Design review of a minibinder against a Scytonema YbjN domain-containing protein

The target was a YbjN domain-containing protein from Scytonema.

Target sequence: MTNPEISQLLPILQQNGFVTQLLPASNEFPNEQLFVALGTEHKYQTWKLEMLLLPGVDDPPLLQLFLLLPLEVRETAILNLVSVIVYLNDRLPLPGFGFNWQDGIIYYRLIVPCPNQELDGEAILGTIRMICYLVDEFVEILEDVAQGNKNQEQGMQAIEQKIAG

Starting binder sequence: MLKYANIIPEKDEDGKAVLRYVFRYEDGSTKTIIVEATEEELQAVFDGDYSELEKKALKYYEENGLN

Here is the predicted structure of the unmutated complex.
Amino acid sequence: MTNPEISQLLPILQQNGFVTQLLPASNEFPNEQLFVALGTEHKYQTWKLEMLLLPGVDDPPLLQLFLLLPLEVRETAILNLVSVIVYLNDRLPLPGFGFNWQDGIIYYRLIVPCPNQELDGEAILGTIRMICYLVDEFVEILEDVAQGNKNQEQGMQAIEQKIAG
Amino acid sequence: MLKYANIIPEKDEDGKAVLRYVFRYEDGSTKTIIVEATEEELQAVFDGDYSELEKKALKYYEENGLN
């Protein structure tokens, strides 16, 4: 049983207006990667969504959607940020956001199973749009906490106000 | 008063890659300029290097009298 190819998503993504870049497998990175440029209302940034099928997983295959948030993170704010991320994820319909301690990077990561060895393009398209929405809704709160402009309690309060509205 | 600009890559109906420059004003209004994207500009987006694109956004803003 062979995994589907990530390149199968290219037609539906491109037909729906997405600019994409396919990186084929190479000696340095043995897995295909599909990058999707996502527009955002956040200042000047275009989000780069990375999609790949996790190697060695095929019953079912697992599609990873990963979005790095290129936000500056002050070292003194990390514990507040991690606490706020945990709080936020607990309240999301589709968690979630994360923090990489090694690199100091905020991200959004989601794993989608692909039953029957198939990539469901319409479902994946809808998932991409949901990720865009969630990131756009909460990225400024995460940025404020990451920069030390909000502490843990202020970040949590901002999340509650965003959800209530 | 201009607050900032978004630079959004997308495909048009003919399958051509474009950059949509969305200029956002403090009163909540927007103005949009759409230009065909070059291969170099698309690669810059994927590289996360907006320095030249931001210069072009300012140029388009001034040339089109959006102030």

All structures and binding effects described here were computed, and none was measured.

The first mutant carried K11L, in the binder's first strand. Lys11 had touched only the target's Gly17, with which it shared a backbone hydrogen bond. Computed binding went up sharply, and the mutant became the reference. Leu11 kept that bond and also lay against the target's Gln14, Phe18 and Val19. A branched, nonpolar side chain probably covered this partly hydrophobic patch better than a flexible, charged one.

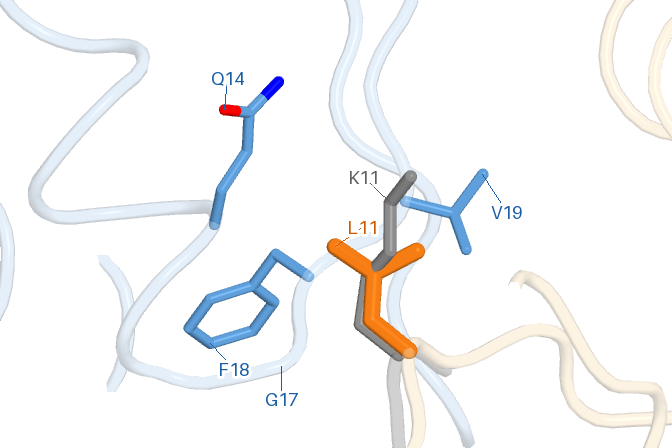
K11L, with the old side chain in gray, the new one in orange, and the target's Gln14, Gly17, Phe18 and Val19 in blue. Throughout, dashed lines are the polar contacts of just the one model drawn; the text follows the consensus of the predictions, so the two can differ.

I7L altered the same strand, where the backbone of Ile7 was hydrogen-bonded to the target's Thr46. The substitution was predicted to destabilize the complex and was dropped. Leu7 preserved the bond, but neighboring contacts shifted: the binder's Ala5 met the target's Tyr44, while its Tyr4 and Arg24 lost interactions with the target's Glu41. Isoleucine's beta-branching favors strands and may have held this segment in better alignment.

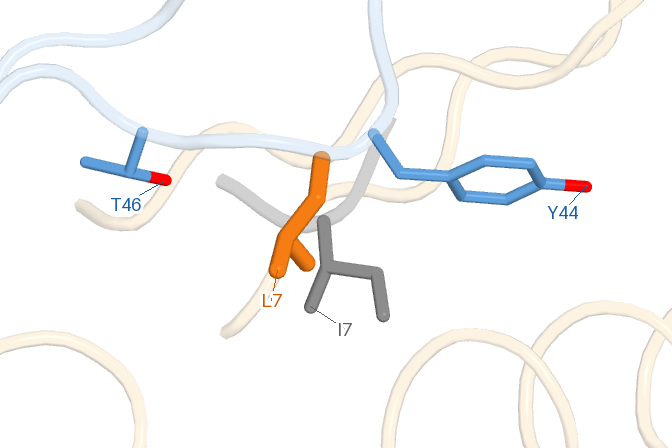
I7L beside the target's Tyr44 and Thr46.

Y4L and Y50N came together. Tyr4, in the first strand, had bonded to the backbone of the target's Glu41 and rested against His42 and Lys43. Tyr50, in the second helix, had touched the target's Gln45 and hydrogen-bonded to Thr46. The result was a large predicted loss, and both tyrosines stayed. Leu4 made no lasting contact, and Asn50 offered only a hydrogen bond to Gln45. Both replacements probably lacked reach, although their effects could not be separated.

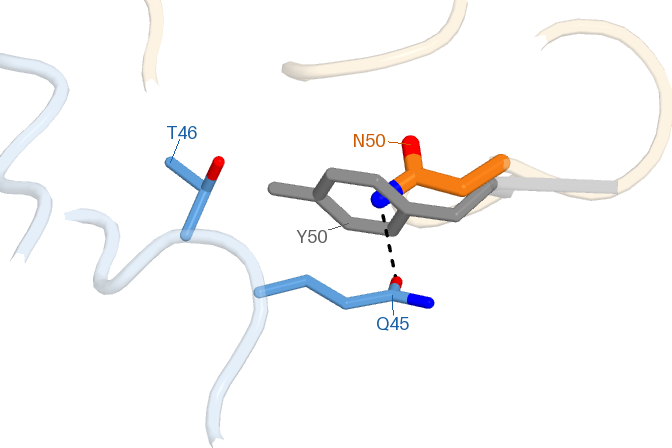
Y50N with the target's Gln45 and Thr46.

G48Q added a side chain to a binder loop, where Gly48 had made no consistent contact with the target. Computed binding was essentially unchanged, so the reference kept its glycine. Gln48 leaned against the target's Lys48, but this contact with a flexible side chain apparently added little.

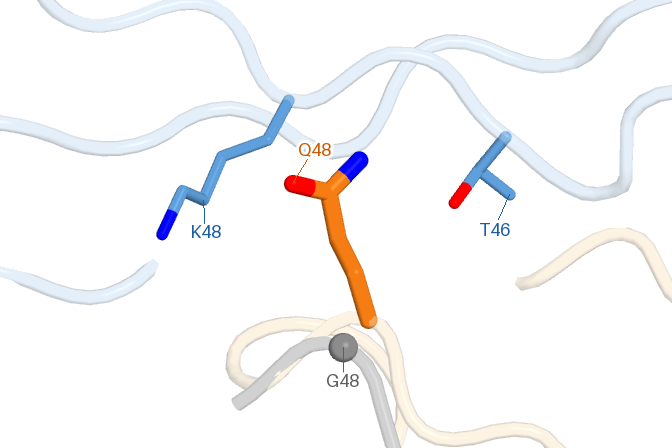
G48Q near the target's Thr46 and Lys48.

The next mutant combined Y4H with F46Q. The binder's Tyr4 had lain along the target's loop from Glu41 to Lys43. Phe46, in the first helix, had contacted the target's Val19, Thr20, Gln21, Phe35, Val36, Ala37 and Lys48. This mutant was expected to be a far weaker binder and was set aside. It could not be placed reliably on the target, so its contacts were unknown. Putting a polar amide into a largely hydrophobic site was a plausible cause, though His4 may have contributed.

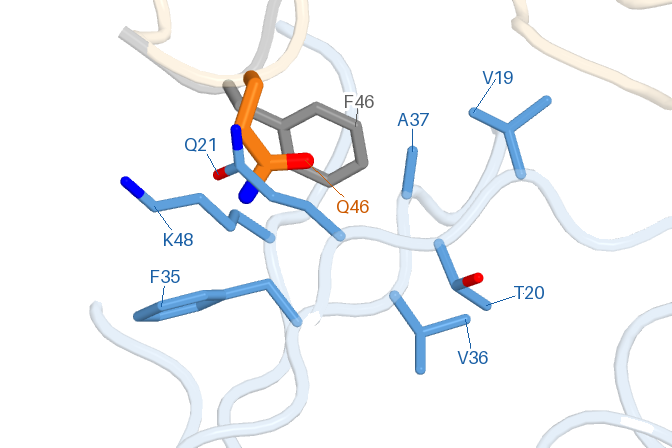
F46Q laid onto the reference pose, among target residues including Val19, Phe35, Ala37 and Lys48.

P9F and L11I both changed the first strand. Pro9 had sat against the target's Val19, Ala37 and Thr46, and Leu11 against Gln14 and the stretch from Gly17 to Val19. Computed binding fell steeply, and neither substitution was kept. No dependable arrangement of the complex emerged. Phenylalanine may have been too bulky for the space around proline, or isoleucine the wrong shape for leucine's patch.

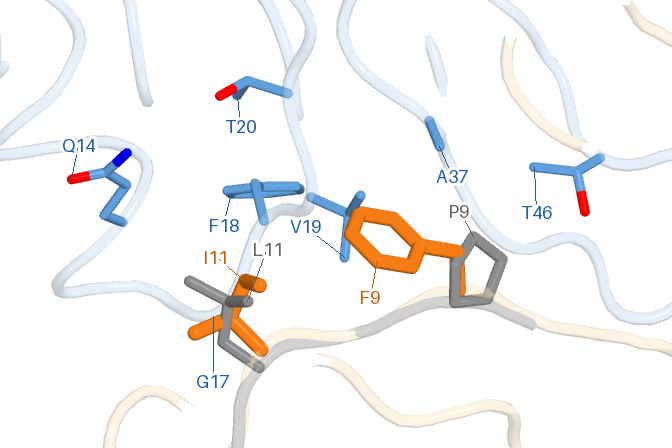
P9F and L11I laid onto the reference pose, with target residues including Gln14, Phe18, Val19, Ala37 and Thr46.

Y4D and R24A replaced two binder residues that had hydrogen-bonded to the backbone of the target's Glu41, Tyr4 from the first strand and Arg24 from the second. The pair was predicted to destabilize the complex severely and was discarded. Asp4 had no steady partner, Ala24 touched the target's Tyr44 instead, and the binder's Asn6 lost its bond to the target's His42. Besides removing two long side chains, the change made the binder more negative near a glutamate, which was probably unfavorable.

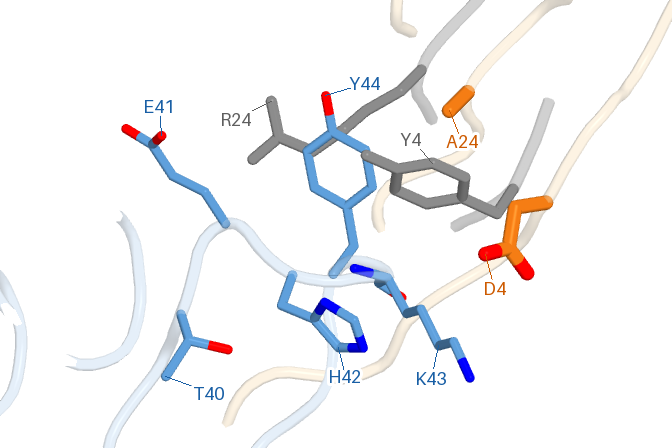
Y4D and R24A along the target's loop from Thr40 to Tyr44.

R24E changed only the arginine, which had both touched the target's Glu41 and bonded to its backbone. Computed binding went down, and Arg24 remained. Glu24 did not engage the target, and the binder's Tyr50 lost a hydrogen bond to the target's Thr46. Repulsion between the two glutamates was a likely reason.

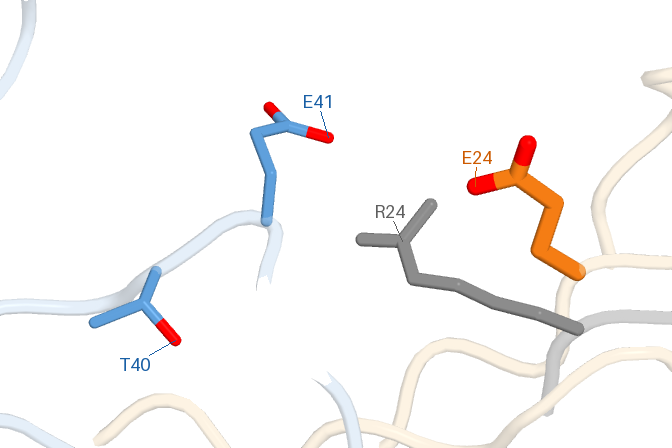
R24E next to the target's Thr40 and Glu41.

In the first strand, E10Q removed the charge of Glu10, which had only grazed the target's Gly17 and Val19. There was neither a clear predicted gain nor a loss, and the reference stood. Gln10 brushed the same residues just as lightly, suggesting that this charge mattered little to the interface.

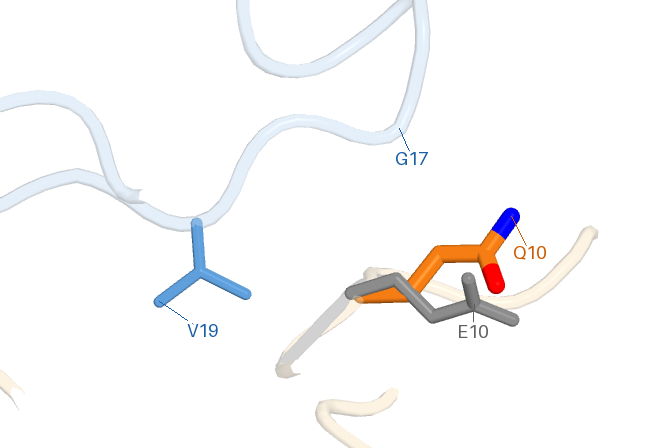
E10Q with the target's Gly17 and Val19.

F46D put aspartate in place of the binder's Phe46, which had spanned the target's strands around Val19, Phe35 and Ala37 and bonded through its backbone to Lys48. A much weaker binder was expected, and the substitution was rejected. The mutant had no reliable bound position. A short, charged side chain would leave the nonpolar surface uncovered and be costly to bury, which probably explained the result.

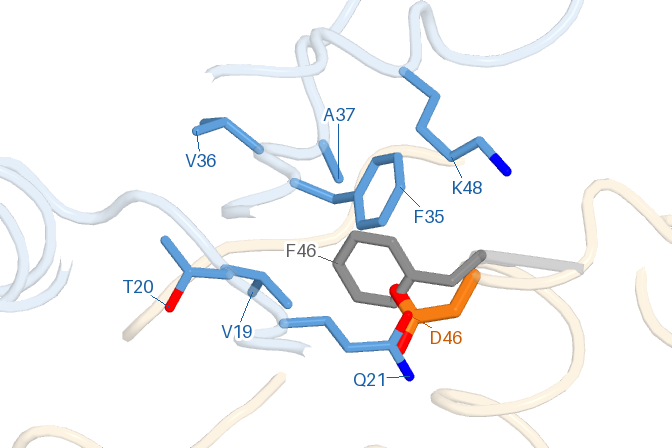
F46D laid onto the reference pose, with target residues including Val19, Gln21, Phe35 and Ala37.

I8P was paired with L11K. The binder's Ile8 had touched the target's Gly39, while Leu11 had covered the patch around the target's Phe18 and Val19. The predicted loss was large, and the reference was retained. The complex could not be modelled with confidence. Restoring lysine presumably gave up the earlier benefit of leucine, and proline, which lacks a backbone amide hydrogen, may also have distorted the strand at position 8.

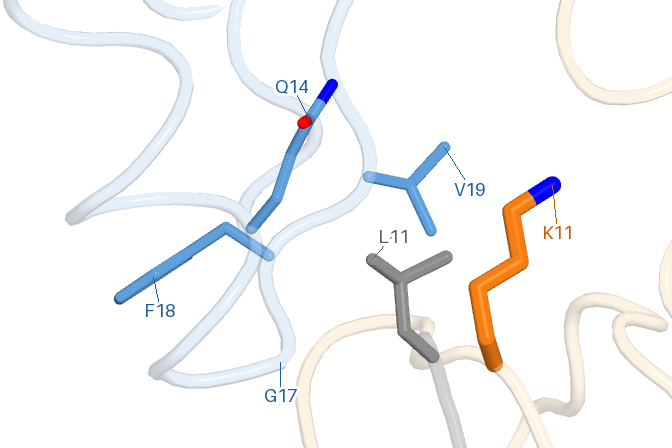
L11K facing the target's Gln14, Gly17, Phe18 and Val19.

P9W was a single substitution of the binder proline that lay against the target's Val19, Ala37 and Thr46. Computed binding dropped far below that of the reference, so tryptophan was not adopted. As with the mutant containing Phe9, no trustworthy placement was found. The site probably had too little room for a large aromatic ring.

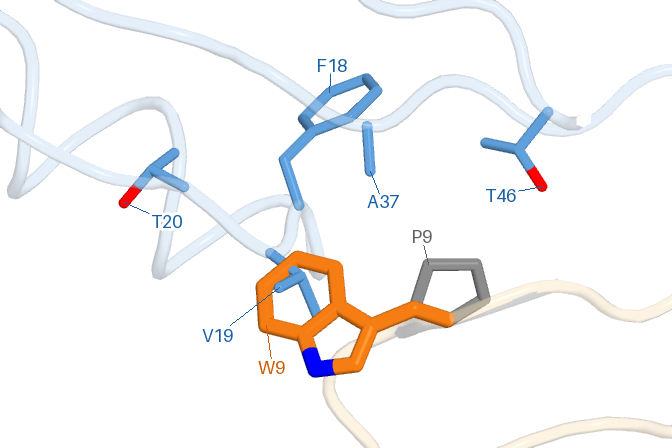
P9W laid onto the reference pose, near target residues including Val19, Ala37 and Thr46.

P9L was then combined with G48Q. Pro9 had touched the target's Val19, Ala37 and Thr46, whereas the binder's Gly48 had no regular partner. Together the substitutions were predicted to stabilize the complex greatly, and both joined Leu11 in the new reference. Leu9 contacted Val19 and Ala37, and its backbone hydrogen-bonded to Thr46. Gln48 bonded to the backbone of Thr46 and lay against the target's Trp47 and Lys48. The binder's Asn6 gained bonds to the target's Thr40 and Tyr44, although its Tyr4 and Tyr50 each lost a hydrogen bond. Leucine probably supplied a well-fitting side chain along with the amide hydrogen that proline lacks. G48Q alone had been neutral, which pointed to Leu9 or to cooperation between the two.

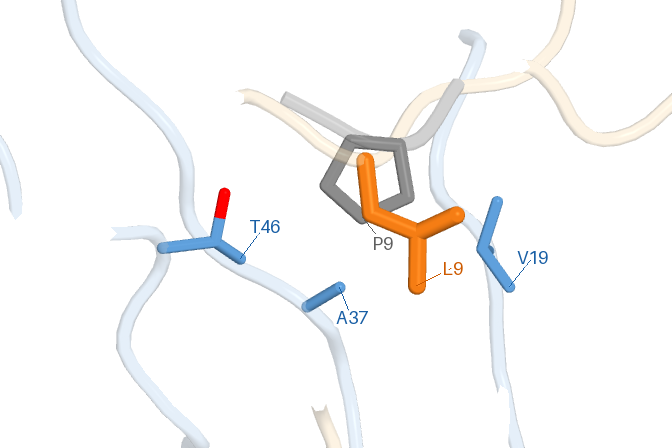
P9L against the target's Val19, Ala37 and Thr46.

I7L and L9P followed in the first strand. In the new reference, Ile7 had made backbone hydrogen bonds with the target's Gln45 and Thr46, and Leu9 had bonded to Thr46 while touching Val19 and Ala37. Computed binding went down markedly, and both changes were abandoned. Pro9 still touched those residues but lost the hydrogen bond, and Leu7 let go of Gln45. Weakened bonding along the strand was the likely cause, and the binder's Gln48 was not enough to offset it.

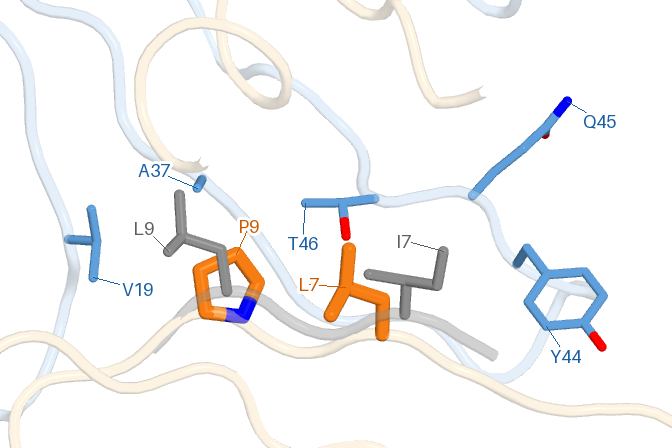
I7L and L9P with the target's Val19, Ala37, Tyr44, Gln45 and Thr46.

F46M exchanged the binder's Phe46, with its broad footprint across the target's strands, for a flexible nonpolar residue. The mutant was expected to be a weaker binder, and phenylalanine stayed. Met46 held on to the target's Val19, Thr20, Gln21 and Lys48 but no longer reached Phe35, Val36 or Ala37. Hydrophobicity apparently preserved part of the interaction, while covering the whole site seemed to require the ring.

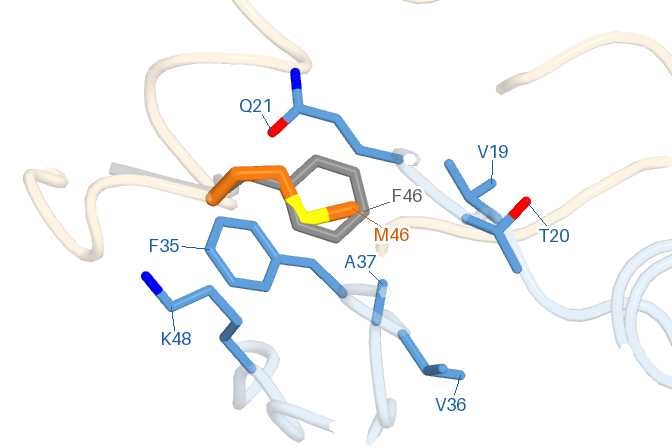
F46M among the target's Val19 to Gln21, Phe35 to Ala37, and Lys48.

R24N was tested with E54I. The binder's Arg24 by now formed a salt bridge with the target's Glu41, and Glu54, in the second helix, had only skimmed the target's Gln45. A predicted loss followed, leaving the reference as it was. Neither new residue made a persistent contact, and the binder's Ile8 came away from the target's Gly39. Losing the salt bridge would fit the earlier R24E result, but an effect of Ile54 could not be excluded.

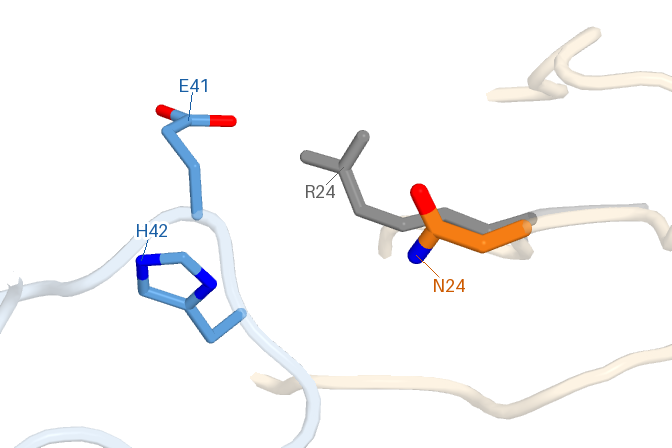
R24N near the target's Glu41 and His42.

L9V shortened the binder's Leu9, which had rested on the target's Val19 and Ala37 and bonded through its backbone to Thr46. The substitution was predicted to destabilize the complex strongly and was not carried forward. Val9 kept all of these interactions, so its own contacts did not explain the outcome. Farther along, the binder's Asn6 and Ile8 lost contacts with the target's loop between Gly39 and Tyr44. Valine's shorter, beta-branched shape may have shifted the strand, implying that a free backbone amide at position 9 was insufficient by itself.

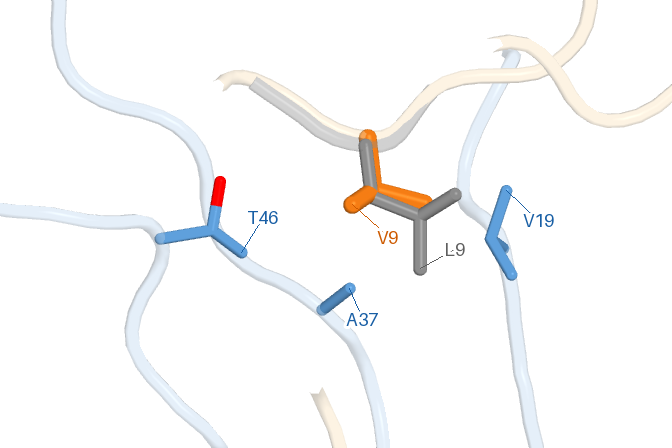
L9V beside the target's Val19, Ala37 and Thr46.

I7D and R20E placed an acidic residue in each of the binder's first two strands. Ile7 had lain against the target's Gln45 and bonded to it and Thr46, while Arg20 had formed a salt bridge with the target's Glu41. Computed binding decreased greatly, and neither was kept. Glu20 lost touch with the target, and the backbone of Asp7 bonded to the target's Tyr44 and Thr46, leaving Gln45. Repulsion from Glu41 and aspartate's poor fit to strands could both have contributed.

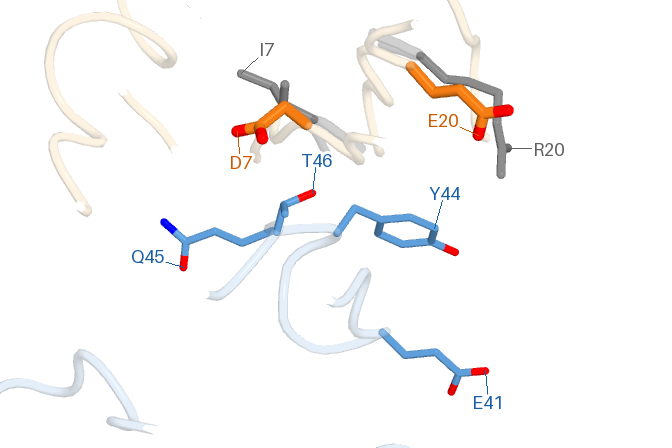
I7D and R20E with the target's Glu41, Tyr44, Gln45 and Thr46.

The best design overall carried P9L, K11L and G48Q. It was expected to be a far stronger binder than the starting design, and its interface was modelled with confidence.

Final binder sequence: MLKYANIILELDEDGKAVLRYVFRYEDGSTKTIIVEATEEELQAVFDQDYSELEKKALKYYEENGLN

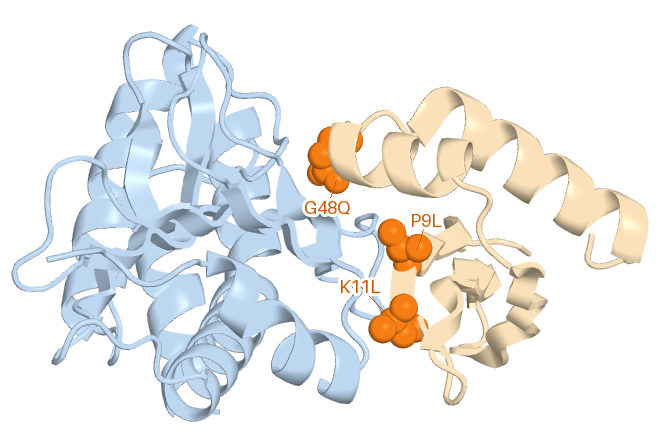
The final complex, with the target in pale blue, the binder in pale orange, and the side chains changed by P9L, K11L and G48Q as orange spheres.

The predictions favored a binder that covered the nonpolar surface around the target's Val19 and Ala37, using leucines at binder positions 9 and 11 and phenylalanine at 46. They also favored a first strand hydrogen-bonded along the target's loop from Thr40 to Thr46, through the binder's Asn6 and the backbones of Ala5, Ile7 and Leu9, with isoleucine preferred to leucine at 7. Around this core, the binder's Arg20 and Arg24 supplied positive charge to the target's Glu41. Its Tyr4, Gln48 and Tyr50 added flanking contacts, though none was shown to help on its own, and position 10 accepted either glutamate or glutamine. The predictions disfavored acidic residues facing Glu41, lysine at 11, loss of the aromatic ring at 46, and proline, valine or a large aromatic residue at 9.